The target is a glyoxalase/fosfomycin resistance/dioxygenase domain-containing protein from Pedobacter.

Target sequence: MSNVIRYASVYIQNETESISFYTQYLKFTFCENVKLGVDEEWWILRKDERAETGIILIKLSTKALSKSTLILHTHDCILAYCRLREAGATELSTPLYSSLGLSFSFYDPNGNKIMLLEERKYNDLEI

Starting minibinder: MTKKEIYERYKELLPYIPAKILLYRLKEKGVITEEQYKEALKLLKEGKKTPEEIFDEIGERFIKR

Every structure here was predicted, and each substitution's effect was inferred from the model's score for the interface rather than measured.

## Variant 1: Y37T

Y37, in the binder's third helix, only grazed target L125. With threonine there, the score was about the same, and the starting design remained the running best. T37 had no lasting target contact, and although some contacts shifted elsewhere, the ring appeared dispensable.

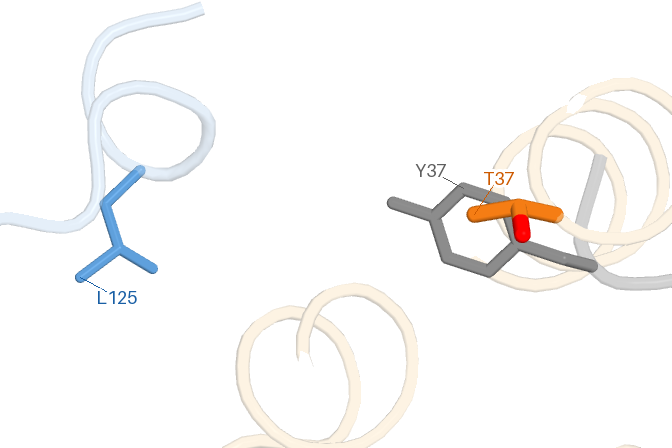
Y37T beside target L125, with the old side chain in gray, the new one in orange and the target in blue. Here and below, any dashes link polar atoms that lie close in one sampled model; the discussion ignores those that don't recur across predictions.

## Variant 2: T50D

Binder T50 lay in a loop and made no consistent contact with the target. The aspartate variant was superior by the score and became the running best. D50 did not engage the target either, so the contacts leave this gain unexplained.

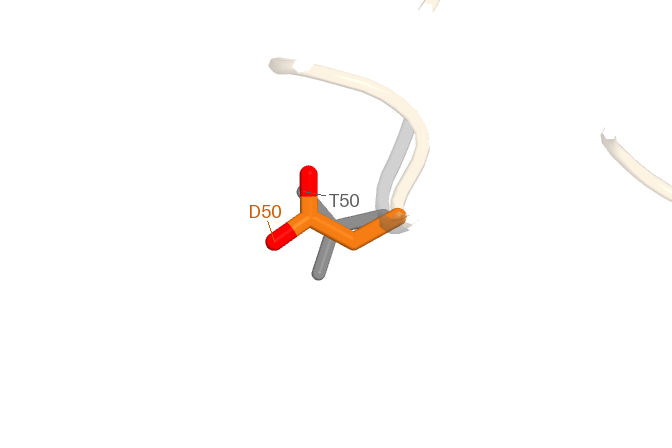
T50D, with no target residue near enough to draw.

## Variant 3: I17Y

From a binder loop, I17 rested against target I78, P95 and L102. Tyrosine proved inferior by the score and was dropped. It kept those partners and added target L96 and Y97, while binder R25 stopped packing against target Y122. This hydrophobic patch may suit a compact side chain better than a large ring with a polar tip.

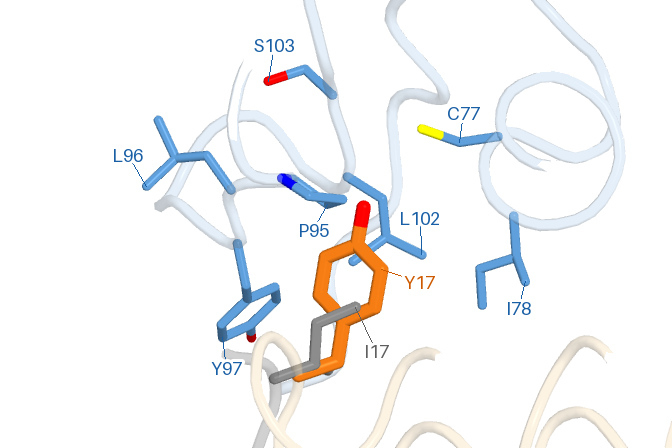
I17Y among target I78, P95, L96, Y97 and L102.

## Variant 4: R25Y

R25, in the binder's second helix, formed salt bridges with target D76 and E118. It also packed against and hydrogen-bonded to target Y122, close to the like charge of target R120. By the score, tyrosine was inferior. Y25 lay against target I78, L102 and E118, the binder shifted position, and binder E28 lost its bridge to R120. Extra packing probably could not replace the charge pairing.

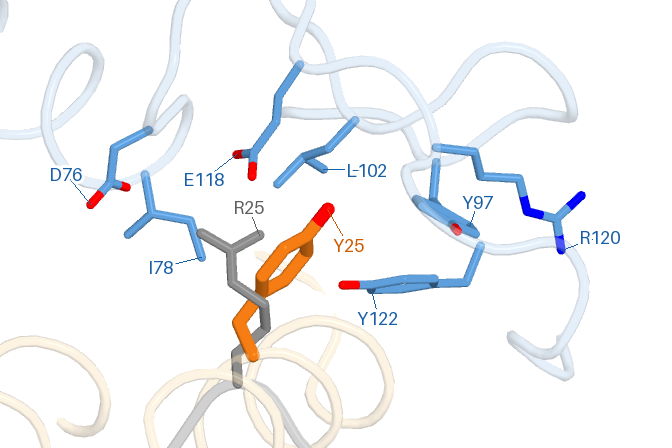
R25Y with target D76, I78, L102, E118, R120 and Y122.

## Variant 5: K29R

Farther along the second helix, binder K29 formed a salt bridge with target D76. Arginine came out inferior by the score, so lysine stayed. The bridge survived, and the contacts offer no clear cause, though arginine's broader charged group may have fitted less well.

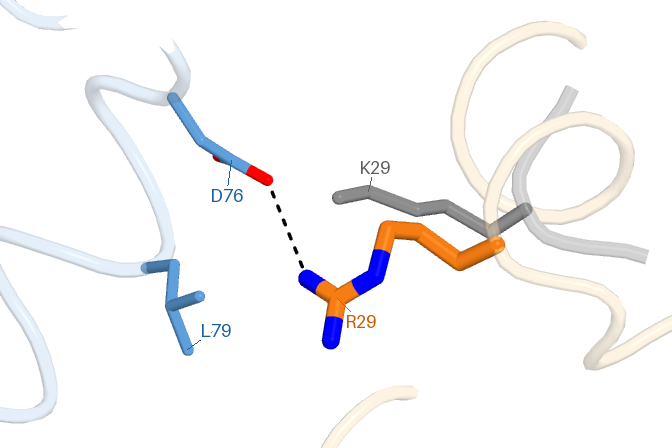
K29R near target D76 and L79.

## Variant 6: L22K

Binder L22, also in the second helix, just brushed target I78. The score placed the lysine variant as inferior to the running best. K22 touched I78 just as lightly, while binder L13 traded target P95 for Y81. A charge here may have disturbed the binder's own hydrophobic packing.

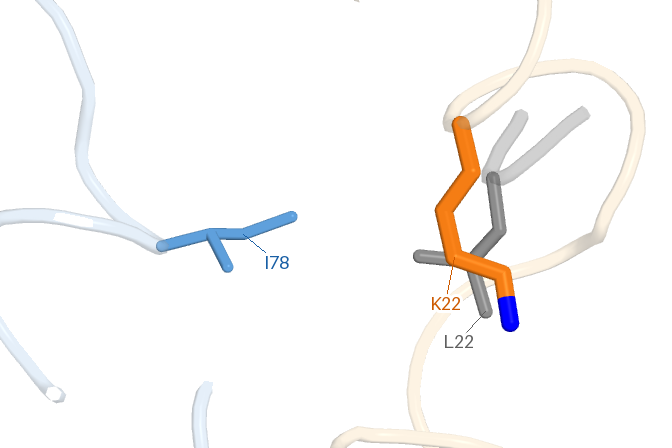
L22K next to target I78.

## Variant 7: E28Q

E28, on the binder's second helix, paired with the opposite charge of target R120. Neutral glutamine left the score essentially unchanged and was not kept. Q28 had no stable target contact, but binder I17 gained target L96 and binder P18 gained target Y97. Either the salt bridge was worth little or these contacts offset its loss.

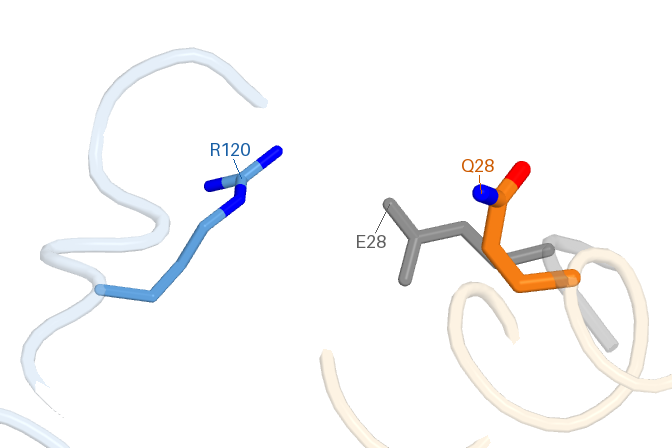
E28Q and target R120.

## Variant 8: K20R

Binder K20, in the second helix, had touched target L125 and I127 in the starting design but had no regular partner in the running best. Arginine was superior by the score and was carried forward with T50D. R20 packed against target E126 and formed a salt bridge with it, and binder P18 met target Y97. Arginine's longer reach plausibly brought the acid within range.

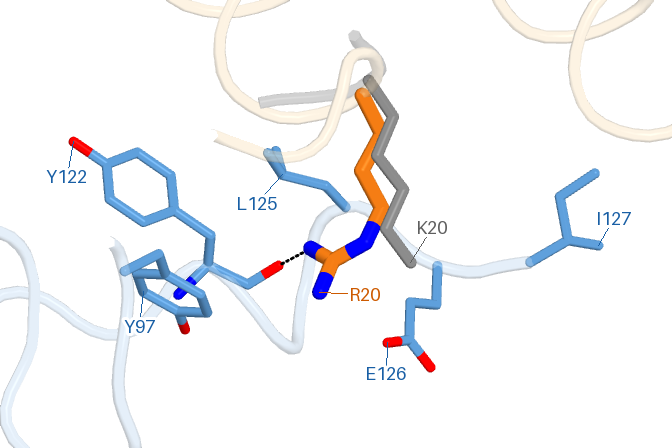
K20R with target Y97, Y122, L125, E126 and I127.

## Variant 9: R9K

In the binder's first helix, R9 leaned on target C82, near the positive charge of target R85. This variant was far inferior by the score. K9 retained C82 and even gained a salt bridge to target E86, while binder M1 lost target L79. These changes do not readily account for so large a drop.

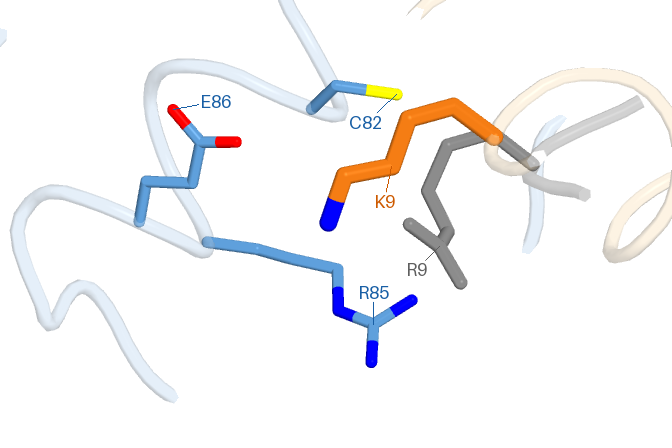
R9K near target C82, R85 and E86.

## Variant 10: Y24I

The ring of Y24, in the binder's second helix, lay against target Y122 and L125. Isoleucine gave a design inferior by the score. I24 reached only Y122, and binder P18 parted from target Y97. The shorter side chain apparently could not span the surface that the ring had covered.

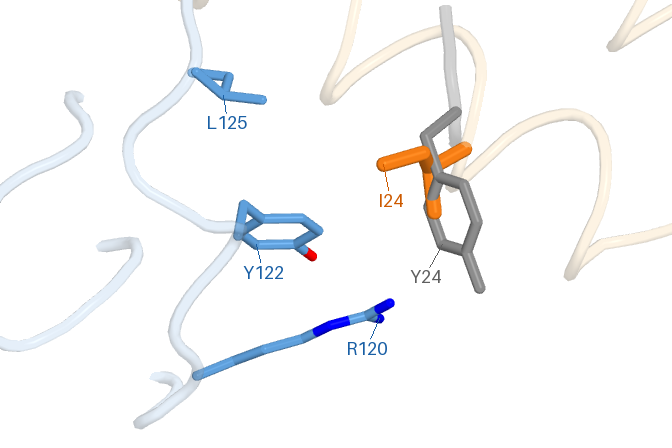
Y24I with target R120, Y122 and L125.

## Variant 11: K29R

This substitution recurred, now alongside K20R, with binder K29 still bridged to target D76. It was again inferior by the score. R29 preserved the bridge, and binder M1 lost its contact with target L79. The repeat suggested a preference for lysine that charge alone could not explain.

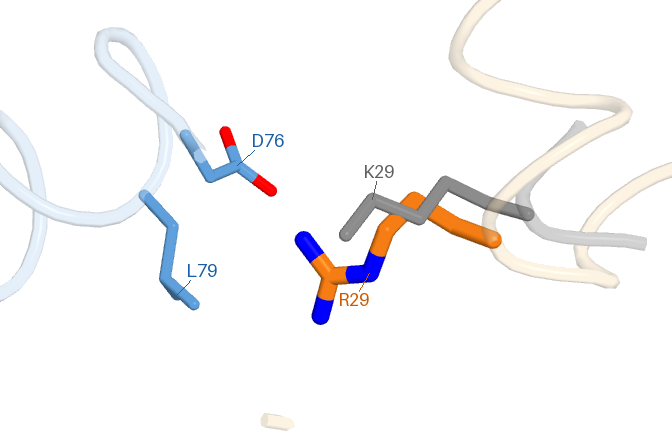
K29R beside target D76 and L79.

## Variant 12: L13F

L13, in the binder's first helix, sat against target I78 and P95. Phenylalanine was far superior by the score and joined T50D and K20R in the running best. F13 held both partners and added target Y81, so the larger nonpolar ring probably filled this site more completely.

Its neighbours may have contributed too. Binder R9 gained packing with target L79 and a salt bridge to target E86, and no longer lay close to target R85. Binder Y10 gained a hydrogen bond to target D76, although binder R25 lost its own to target Y122.

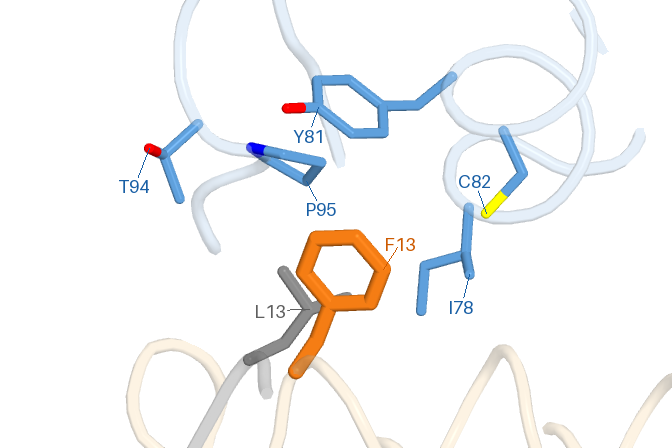
L13F among target I78, Y81, C82, T94 and P95.

## Variant 13: R9K

With F13 in place, binder R9 touched target L79 and C82 and bridged to target E86. This time lysine scored about level with the running best, which kept arginine. K9 reproduced all of those contacts, which may explain the tie. The cost of this substitution evidently depended on the surrounding sequence.

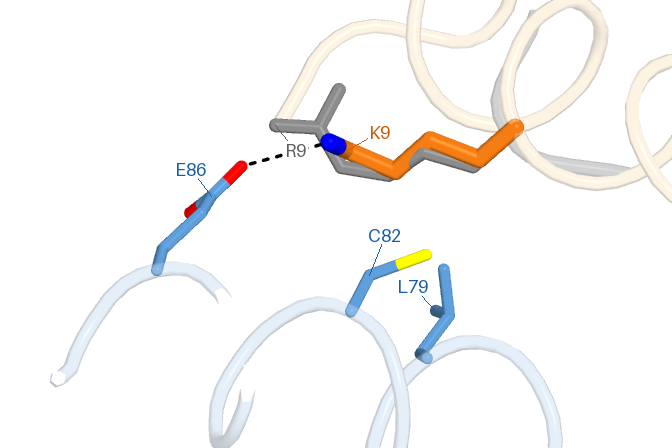
R9K with target L79, C82 and E86.

## Variant 14: F13Y

Binder F13 nestled against target I78, Y81 and P95, and tyrosine added a hydroxyl to its ring. By the score, the result was far inferior. Y13 had the same partners, but binder R9 again lay near target R85, binder E28 lost its bridge to target R120, and binder K29 ceased packing against target D76. The hydroxyl was probably too polar or too bulky for this site.

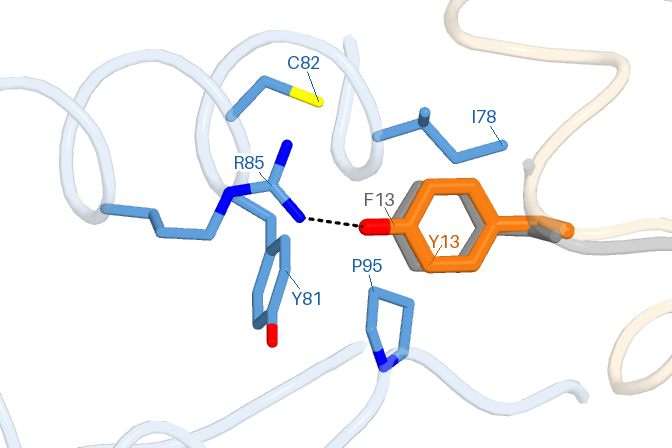
F13Y among target I78, Y81, C82, R85 and P95.

## Variant 15: Y7F

Y7, in the binder's first helix, had no persistent target contact. Removing its hydroxyl made no real difference to the score, and the running best stood. F7 also stayed clear of the target, which likely explains the indifference, although binder R20 picked up target I127.

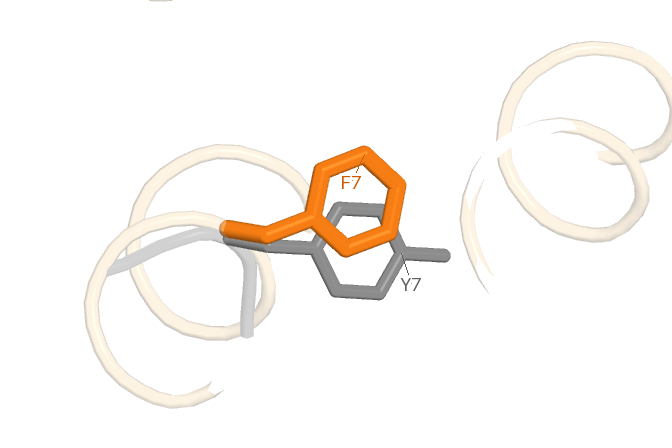
Y7F, with no target residue close enough to show.

## Variant 16: R9L

Leucine replaced binder R9, which lay along target L79 and C82 and paired with target E86. The variant was far inferior by the score. L9 kept only C82, and binder Y10 also lost L79. Since lysine had been tolerated in this background, the position seemed to need a long, positive side chain, though variant 9 showed that this was not always sufficient.

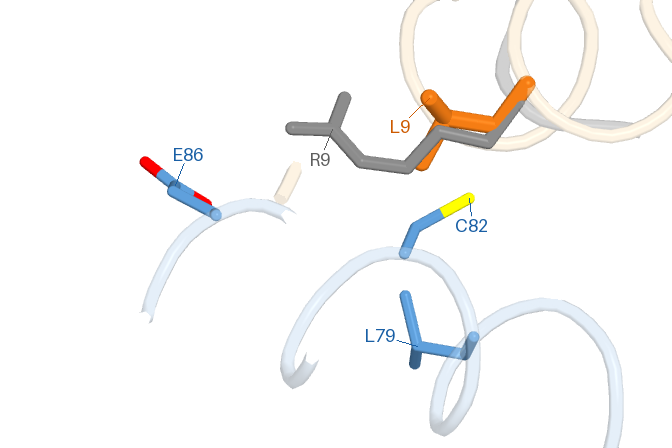
R9L near target L79, C82 and E86.

## Variant 17: Y10V

Y10, in the binder's first helix, hydrogen-bonded to target D76 and packed against target D76, I78 and L79. Valine turned out far inferior by the score. V10 kept no firm hold on the target, and among other shifts, binder R9 lost L79 and binder I21 lost target L102. Valine was probably too short to fill the space, and it had no hydroxyl to offer D76.

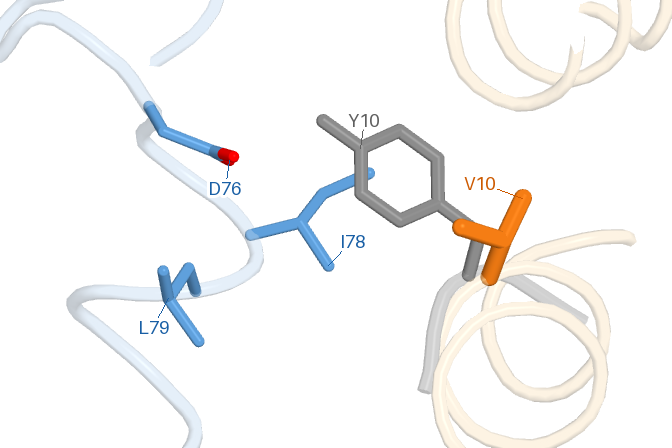
Y10V with target D76, I78 and L79.

## The overall best

Variant 12, carrying L13F/K20R/T50D, was the overall best. It was far superior to the starting design by the score, and its interface was predicted with confidence.

Final sequence: MTKKEIYERYKEFLPYIPARILLYRLKEKGVITEEQYKEALKLLKEGKKDPEEIFDEIGERFIKR

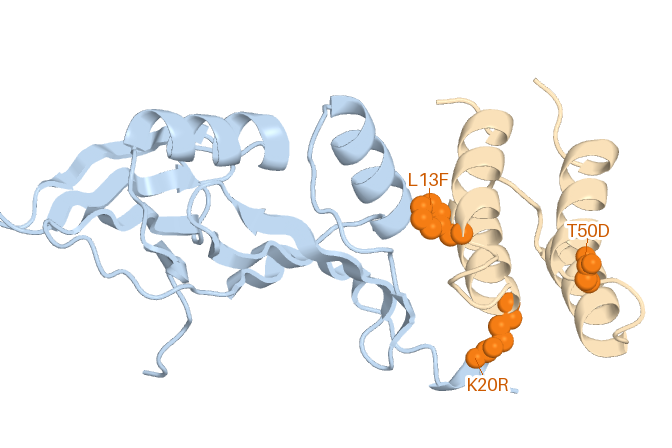
The final complex, with the target in pale blue, the binder in pale orange and the L13F/K20R/T50D side chains as orange spheres.

## What this target wants

The predictions favored a hydrophobic center around target I78. Binder position 13 did best with phenylalanine, reaching target Y81 and P95. Position 10 preferred tyrosine, which combined packing with a hydrogen bond, and position 17 preferred compact isoleucine. Binder I21, never varied, extended the packing to target Y97 and Y122, and the ring of binder Y24 carried it on to target L125.

Around this center, the predictions favored positive binder side chains facing target acids: arginine at 25 for D76 and E118, lysine at 29 for D76, and arginine at 9 for E86, with lysine comparable there once F13 was present. Binder R20 and D50 also helped, less explicably, since neither was among the final model's steady contacts.

The score argued against tyrosine at binder positions 13, 17 or 25, shorter aliphatic side chains at 9, 10 or 24, lysine at 22 and arginine at 29. Positions 7, 28 and 37 tolerated the substitutions tried.